# Refining a nanobody against a clostridial TrkA-N domain

The target is a TrkA-N domain-containing protein from Clostridium, and the sequence used here may be just one domain of it. The site is a mostly helical surface where basic side chains surround a tyrosine and nonpolar residues. The binder is a 113-residue nanobody.

Target sequence: MYNAIIGTGIFTKLLIENFIESNKNIILISNKDDLEKFKNDTSIIKKSLDIKNSKLIRYEILSKNYSKTIIYTDNDMLTLMLAESLKDIDNIYAIFNSKSINKLVTSNCNCLFIDEIFKKYFNEEIL

Starting nanobody: QVQLQESGGGLVQAGGSLRLSCAASGNNFEDNDFGWYRQAPGKEREFVAAILDDDKTFYADSVKGRFTISRDNAKNTVYLQMNSLKPEDTAVYYCASDLPTYWGQGTQVTVSS

The two are predicted to dock like this:
């Protein structure tokens, strides 16, 4: 049973590490140029798809029936577009870089906001 | 607004073939994406196949190579050709439009061993 990570961003290597340490199978789905940065990560399956094509991504997810799908890109508008395209599918998680995108979210989602998580942790541990 | 009517279901022996039809009413047939979904007794509805407005097609891994989705823009109709049918293909088959915003009523397909 595979989990899918759609796109790449600063924390993608950390996400991969966490799945591997939890003995979970993953596939990284992104543009070819993104995947080149991961050519040495031989413990994961990589699949080249145009992630700007939300319909293509939607039917990839529907056809493969992944256990969990994590949408995380370096562009919050792209992440939002993909999340909206998948809003009717279970086990979809969207990771955004900034909480400011939340005002544009039109559906209930399993959303995470990196800046909010960091701010909350900083306040609890340092301030 | 789109209305969808499925037809072509029935009883067929394993290894046999059926062709489902989905007649669509409303404007913009050629601009819509269409899909087939199915629901077996006691199971959740699952994706079967889709055809986009540019005729690109997608299939669930379970039906790939056996099923073919197509469309006829002149007749406003979507088809699902189902070959090499298995008892596991027994389900109510639903036609759907867009993300899927519109659903048909469903047509029963029963595959006997």
């Amino acid at each position: 049973m595979y989990n899918a990570i759609i796109g790449t961003g600063i924390f993608t290597k950390l996400l991969i590490e966490n799945f591997i340490e939890s003995n979970k199978n993953i596939i990284l789905i992104s543009n070819k140029d993104d995947l080149e940065k991961f050519k040495n990560d031989t413990s994961i399956i990589k699949k080249s798809l145009d992630i700007k094509n939300s319909k293509l991504i939607r039917y990839e997810i529907l056809s493969k029936n992944y256990s969990k799908t994590i949408i995380y890109t370096d562009n919050d508008m792209l992440t939002l577009m993909l999340a909206e395209s998948l809003k009717d599918i279970d086990n979809i998680y969207a990771i955004f870089n900034s909480k400011s995108i939340n005002k544009l979210v039109t559906s209930n989602c399993n959303c995470l906001f990196i800046d909010e998580i960091f701010k909350k942790y900083f306040n609890e541990e340092i301030l | 607004q789109v209305q969808l009517q499925e037809s072509g279901g029935g009883l067929v022996q394993a290894g046999g073939s059926l062709r489902l039809s989905c007649a669509a009413s409303g404007n913009n047939f050629e601009d819509n994406d269409f899909g087939w979904y199915r629901q077996a007794p006691g199971k959740e509805r699952e994706f079967v196949a889709a055809i986009l407005d540019d005729d690109k097609t997608f299939y669930a891994d379970s039906v790939k190579g056996r099923f073919t989705i197509s469309r006829d823009n002149a007749k406003n109709t979507v088809y699902l050709q189902m070959n090499s049918l298995k008892p596991e293909d027994t389900a109510v088959y639903y036609c759907a439009s867009d993300l899927p915003t519109y659903w048909g009523q469903g047509t029963q397909v029963t595959v006997s061993s």

Positions run sequentially along each chain, without antibody numbering. All structures and binding effects described here are computed, and none is measured.

At the start, binder F47, A50, L52 and F58 gather around target Y59, with F47 also reaching target L62 and S63, and F58 reaching target L56. Binder D33 forms a salt bridge with target K55, and binder L99 rests on target R58. Binder D61 pairs with target K64 and makes a backbone hydrogen bond to target S63.

In each round, a script makes replacements in the binder, and the variant is compared with the incumbent, the best design so far.

## CDR2 and CDR3 along the target helix

Round 1 replaces D with E at position 53 and P with D at position 100, and the pair is predicted to be harmless, with no gain. Binder P100 only grazed target R58 and D88, whereas D100 forms a salt bridge with R58. Binder E53 just reaches target K55, and binder D33 gains a hydrogen bond to target Y59. However, binder D61 loses its backbone bond to target S63 and its packing on target K64, which may offset the additions. The starting design stays.

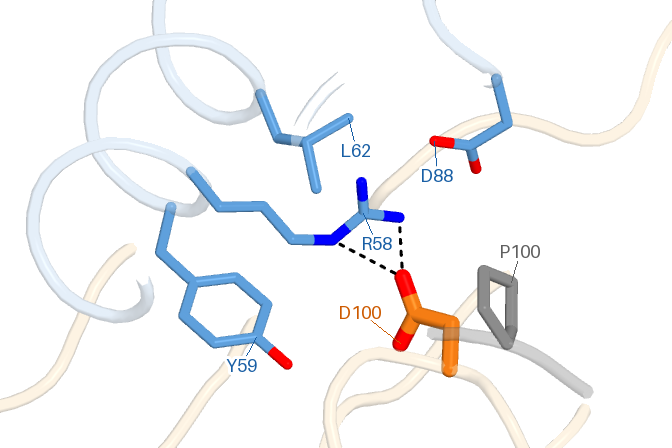
P to D at position 100 near target R58, Y59, L62 and D88, with the old side chain gray, the new one orange and target residues blue. Here and below, any dashes link polar atoms that lie close in one sampled model; the description keeps to bonds found in a majority of the models.

Round 2 tries L to E at position 52 and F to I at position 58, leaving predicted binding about the same. Binder E52 gives up leucine's packing on target Y59, while I58 keeps Y59 and trades target L56 for K55. The nanobody shifts: its F47 leaves target L62 and S63, and its Y37, E44 and R45 engage target S63 and K64. The variant is not kept.

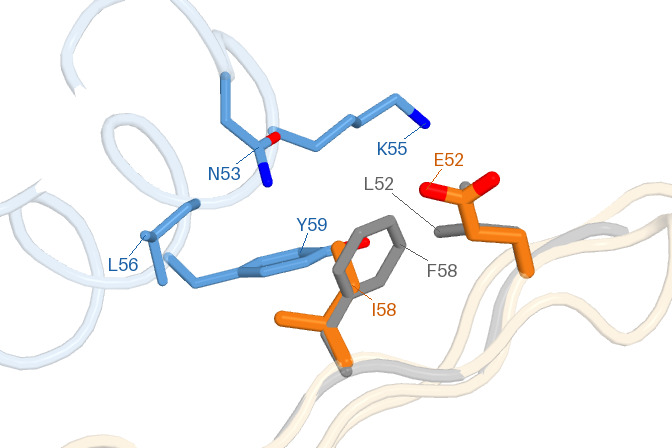
F to I at position 58 and L to E at position 52 near target K55, L56 and Y59, with the old binder laid onto the new pose.

Round 3 combines L to E at position 52 with D to E at position 53, and the calculation disfavors it. No reliable binding arrangement emerges, so there are no new contacts to inspect. Leucine's packing on target Y59 may be missed, although round 2 tolerated E52 with a different partner.

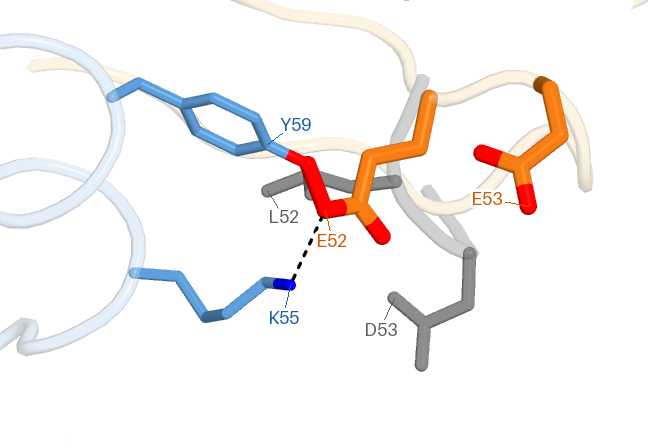
L to E at position 52 and D to E at position 53 near target K55 and Y59.

In round 4, F to M at position 58 and P to R at position 100 bring a large predicted loss, and the binder's placement becomes uncertain. The ring that covered target L56 and Y59 is gone, and the new arginine would probably bring positive charge near target R58. Either could contribute.

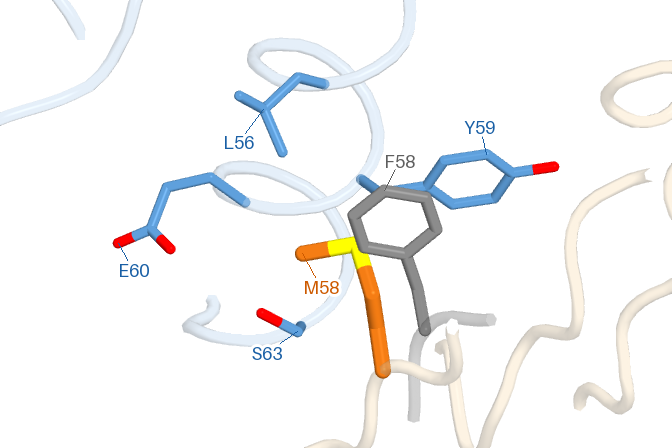
F to M at position 58 near target L56, Y59, E60 and S63.

Round 5, K to I at position 56 with P to D at position 100, is predicted to be harmful. The original residues made only glancing contacts, binder K56 with target L56 and binder P100 with target R58 and D88. The variant cannot be placed dependably, and those light contacts do not explain why.

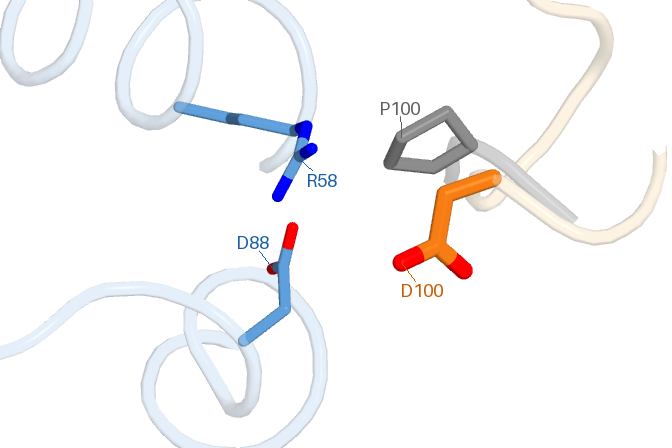
P to D at position 100 near target R58 and D88, with the variant laid onto the incumbent's pose.

With L to M at position 52 and F to L at position 58, round 6 is predicted to destabilize the complex severely. Both original residues lay against target Y59, and the variant finds no settled fit. Since both replacements are hydrophobic, nonpolar character alone seems insufficient here, and shape probably matters.

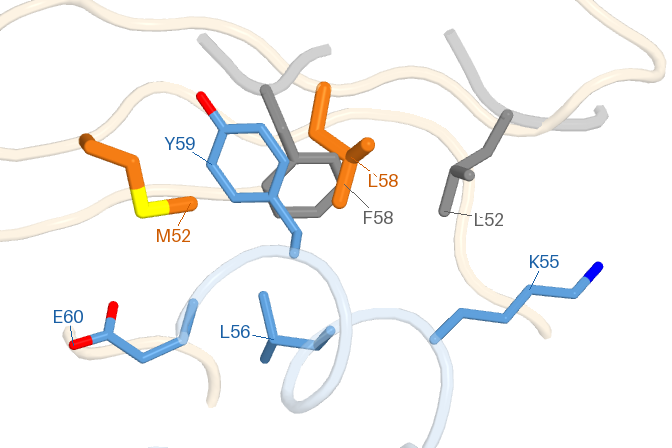
F to L at position 58 and L to M at position 52 near target K55, L56 and Y59.

## CDR1 and the surroundings of target K55

Round 7 changes D to E at position 33 and L to E at position 99, and predicted binding is much weaker. The model offers no trustworthy complex. Glutamate preserves the charge that binder D33 presented to target K55 but extends it farther, while E99 replaces a nonpolar side chain that rested on target R58. Complementary charges alone do not seem to be enough.

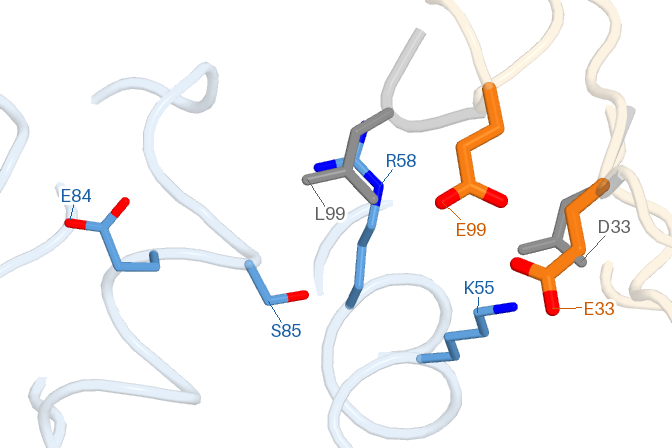
D to E at position 33 and L to E at position 99 near target K55, R58, E84 and S85, overlaid on the incumbent's pose.

Round 8 brings D to Q at position 33 and D to W at position 53, for a predicted loss. Neutral glutamine cannot reproduce the salt bridge to target K55, and tryptophan adds bulk where binder D53 had no lasting contact. With the docking unresolved, these explanations remain inferences.

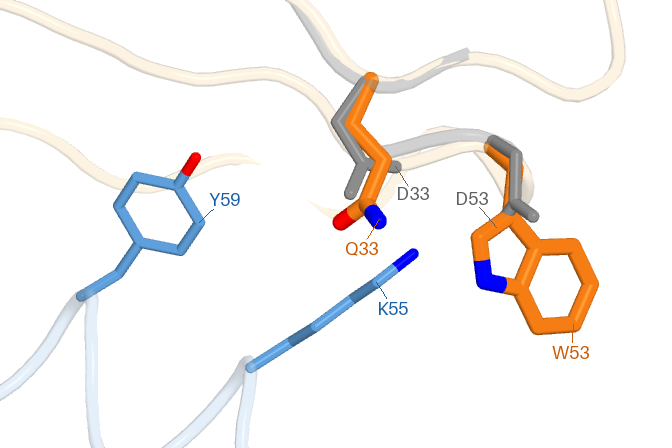
D to Q at position 33 and D to W at position 53 near target K55 and Y59, overlaid on the incumbent's pose.

The calculation strongly disfavors round 9, D to Y at position 33 with Y to H at position 59. The binder's own Y59 only brushed target S63, so the lost charge pair with target K55 is the more obvious suspect, but no convincing arrangement is available to check.

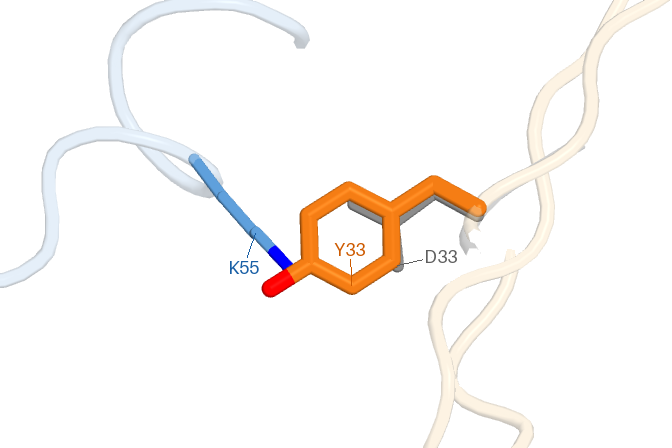
D to Y at position 33 near target K55, overlaid on the incumbent's pose.

Round 10, D to F at position 33 and D to M at position 98, is predicted to weaken binding. It removes the acid paired with target K55 and another that skimmed target Y59. The nonpolar substitutes yield no well-defined complex.

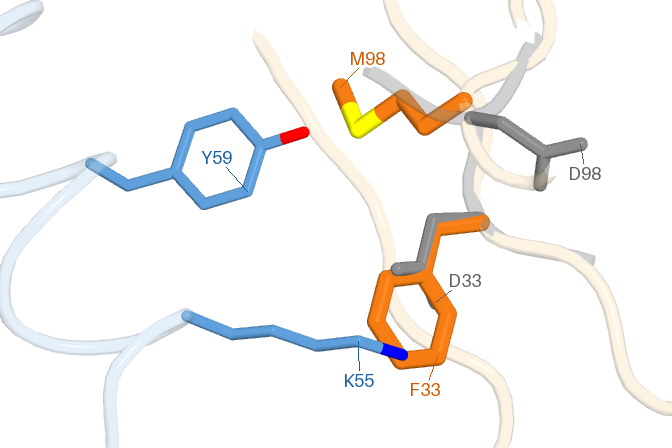
D to F at position 33 and D to M at position 98 near target K55 and Y59, overlaid on the incumbent's pose.

Round 11 pairs D to K at position 33 with F to M at position 58 and is predicted to be very harmful. The binder again has no clear position. Lysine would face the like charge of target K55, and methionine replaces the ring on target L56 and Y59. Every variant lacking binder D33 has lost ground, though each also carries a second replacement.

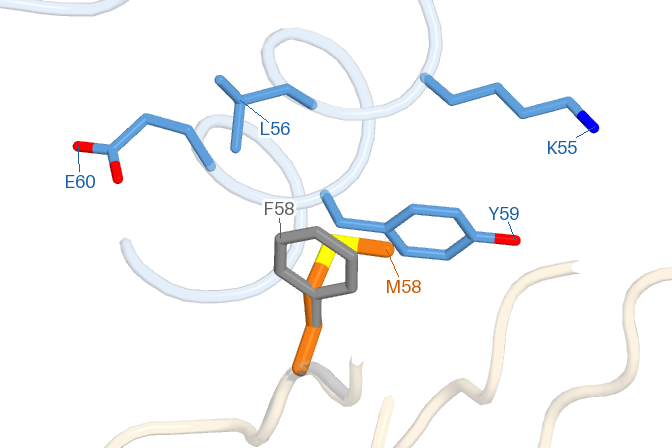
F to M at position 58 near target K55, L56, Y59 and E60, overlaid on the incumbent's pose.

## CDR2 around target Y59

Round 12 makes D to E at position 53 and F to V at position 58, and the calculation favors it. Binder E53 forms a salt bridge with target K55, which the shorter aspartate did not. Valine keeps contact with target Y59 but releases L56, which binder L52 picks up. Binder D33 adds packing and a hydrogen bond to target Y59, while binder D61 loses its backbone bond to target S63.

E53 only grazed the lysine in round 1, so the smaller residue at 58 may let the loop settle differently. This variant becomes the incumbent, carrying both replacements forward.

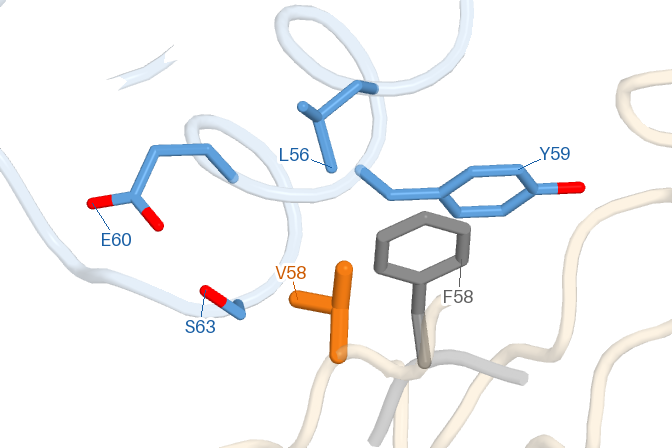
F to V at position 58 near target L56, Y59, E60 and S63.

In round 13, L to W at position 52 and Y to L at position 59 produce a steep predicted loss. Binder L52 now nestles among target K55, L56 and Y59, where tryptophan may be too large. Binder Y59 hardly meets target S63 but could support its own loop. The variant's orientation is too uncertain to separate these possibilities.

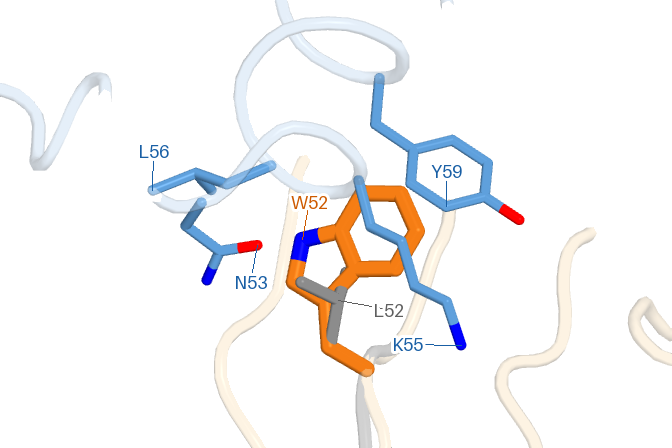
L to W at position 52 near target N53, K55, L56 and Y59, overlaid on the incumbent's pose.

## CDR3 beside target R58

Round 14 tests N to D at position 32 and L to M at position 99, with essentially no predicted change. Binder position 32 stays clear of the target. In the incumbent, binder L99 lies on target K55 and Y59 and makes a backbone hydrogen bond to target R58. Methionine keeps that bond and packs on K55 and R58, apparently an even exchange. Neither replacement is retained.

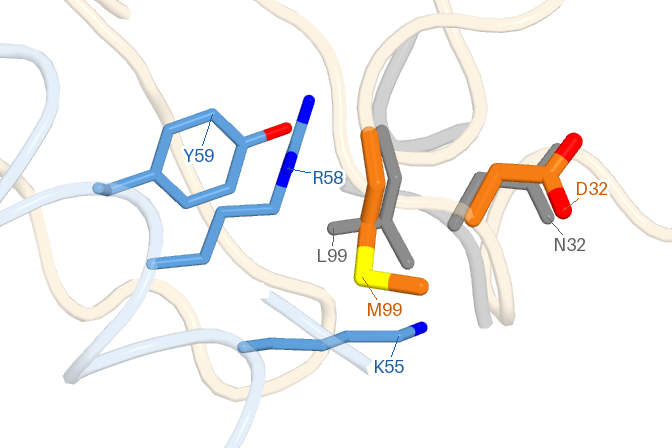
L to M at position 99 and N to D at position 32, shown with target K55, R58 and Y59.

Round 15 joins L to M at position 99 with P to D at position 100, and is predicted to stabilize the complex. Binder M99 packs on target K55 and R58, without leucine's Y59 contact or the backbone bond. Binder D100 turns proline's faint contact with target R58 into a salt bridge. Plausibly, methionine covers the arginine's hydrocarbon stem while aspartate meets its charged tip. Neither helped in its earlier pairings, so the benefit seems to depend on context. Both enter the new incumbent.

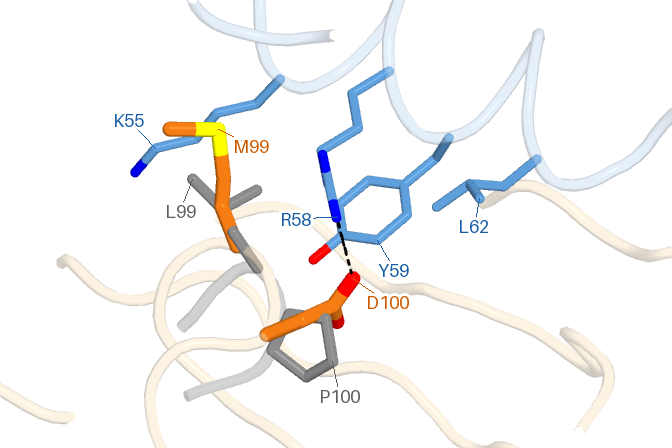
L to M at position 99 and P to D at position 100 near target K55, R58, Y59 and L62.

Round 16, N to D at position 32 and D to S at position 100, is predicted to be harmless but no better. Binder D32 again makes no stable contact. Binder S100 hydrogen-bonds to target R58 in place of the salt bridge, and M99 additionally reaches target S85. A neutral polar partner may therefore suffice for the arginine. The incumbent keeps D100.

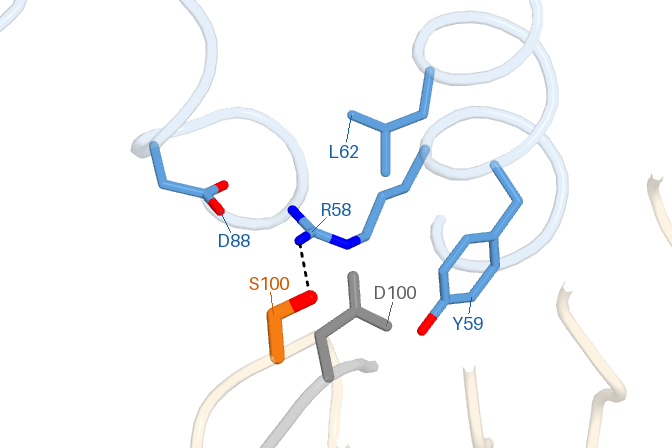
D to S at position 100 near target R58, Y59, L62 and D88.

## The CDR2 flank near target L56 and E60

Round 17 introduces K to I at position 56 and T to K at position 101, giving a predicted gain. Binder K56 had no persistent contact in the incumbent, I56 only brushes target L56, and binder position 101 stays off the target. The contacts do little to explain the gain, and I56 was part of a losing pair in round 5. Both replacements carry forward.

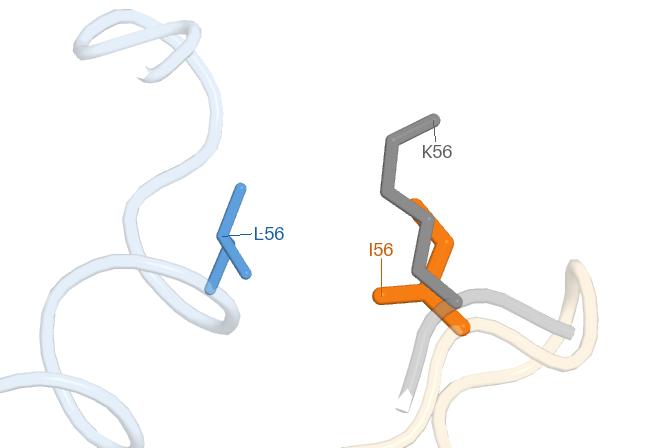
K to I at position 56 near target L56.

Predicted binding is far weaker in round 18, with A to L at position 50 and V to Y at position 58. Both small binder residues sat against target Y59, and the enlarged pair has no credible fit. Crowding is plausible, although position 58 held a ring in the starting design, so its size alone cannot be blamed.

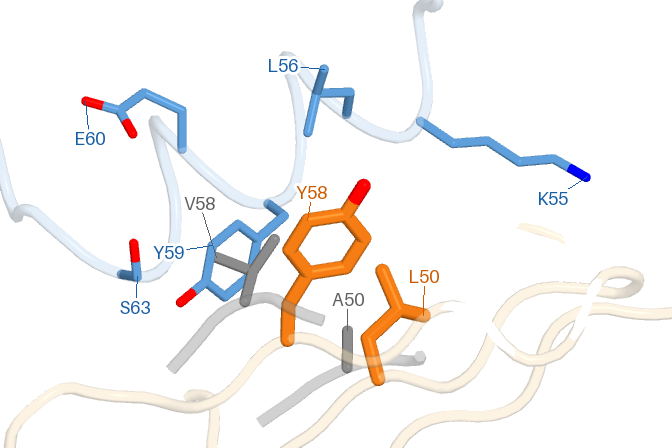
V to Y at position 58 and A to L at position 50 near target L56, Y59, E60 and S63.

Round 19 makes I to A at position 56 and V to E at position 58, and is predicted to be strongly destabilizing. Binder A56 loses the slight contact with target L56. Binder E58 still lies on target Y59 but brings its charge close to target E60, and binder D61 stops packing on target K64. Repulsion between the glutamates is a likely contributor. The incumbent stays.

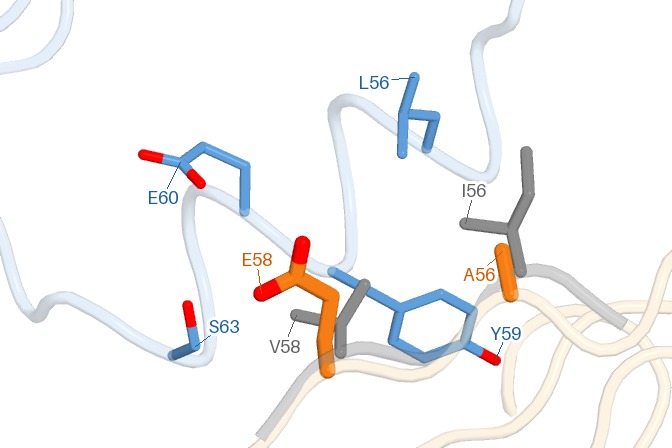
V to E at position 58 and I to A at position 56 near target L56, Y59, E60 and S63.

## What the target asks of a binder

The best design is the round 17 variant, carrying E53, I56, V58, M99, D100 and K101. Its predicted binding is far stronger than the starting design's, though the modelled interface is only moderately certain.

Final nanobody: QVQLQESGGGLVQAGGSLRLSCAASGNNFEDNDFGWYRQAPGKEREFVAAILEDDITVYADSVKGRFTISRDNAKNTVYLQMNSLKPEDTAVYYCASDMDKYWGQGTQVTVSS

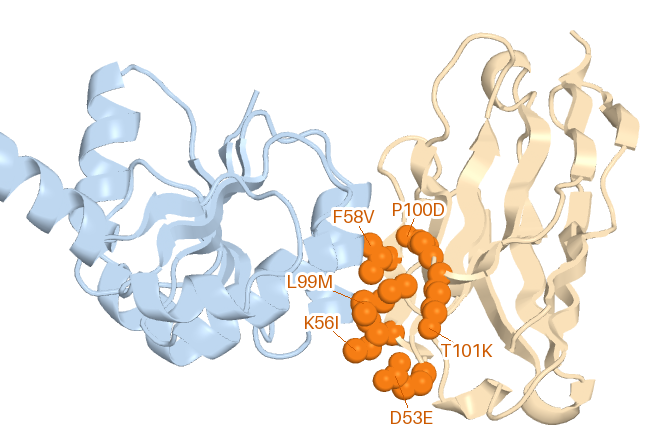
The whole final complex, with the target pale blue, the binder pale orange and side chains that differ from the start as orange spheres.

The predictions favor a close-fitting nonpolar surface around target Y59, supplied by binder F47, A50, L52 and V58. They favor acids at binder positions 33 and 53 facing target K55, with D33 also hydrogen-bonding to target Y59. At target R58, they favor methionine at binder position 99 beside a small polar residue at 100, either aspartate or serine. Binder D61 retains its salt bridge to target K64. Binder I56 and K101 are favored as a pair, for unclear reasons.

The predictions argue against replacing binder D33, crowding target Y59 with bulkier residues at binder positions 50 and 52, or placing an acid at binder position 58 near target E60. Because every replacement came with a partner, these preferences are best supported in the combinations tested.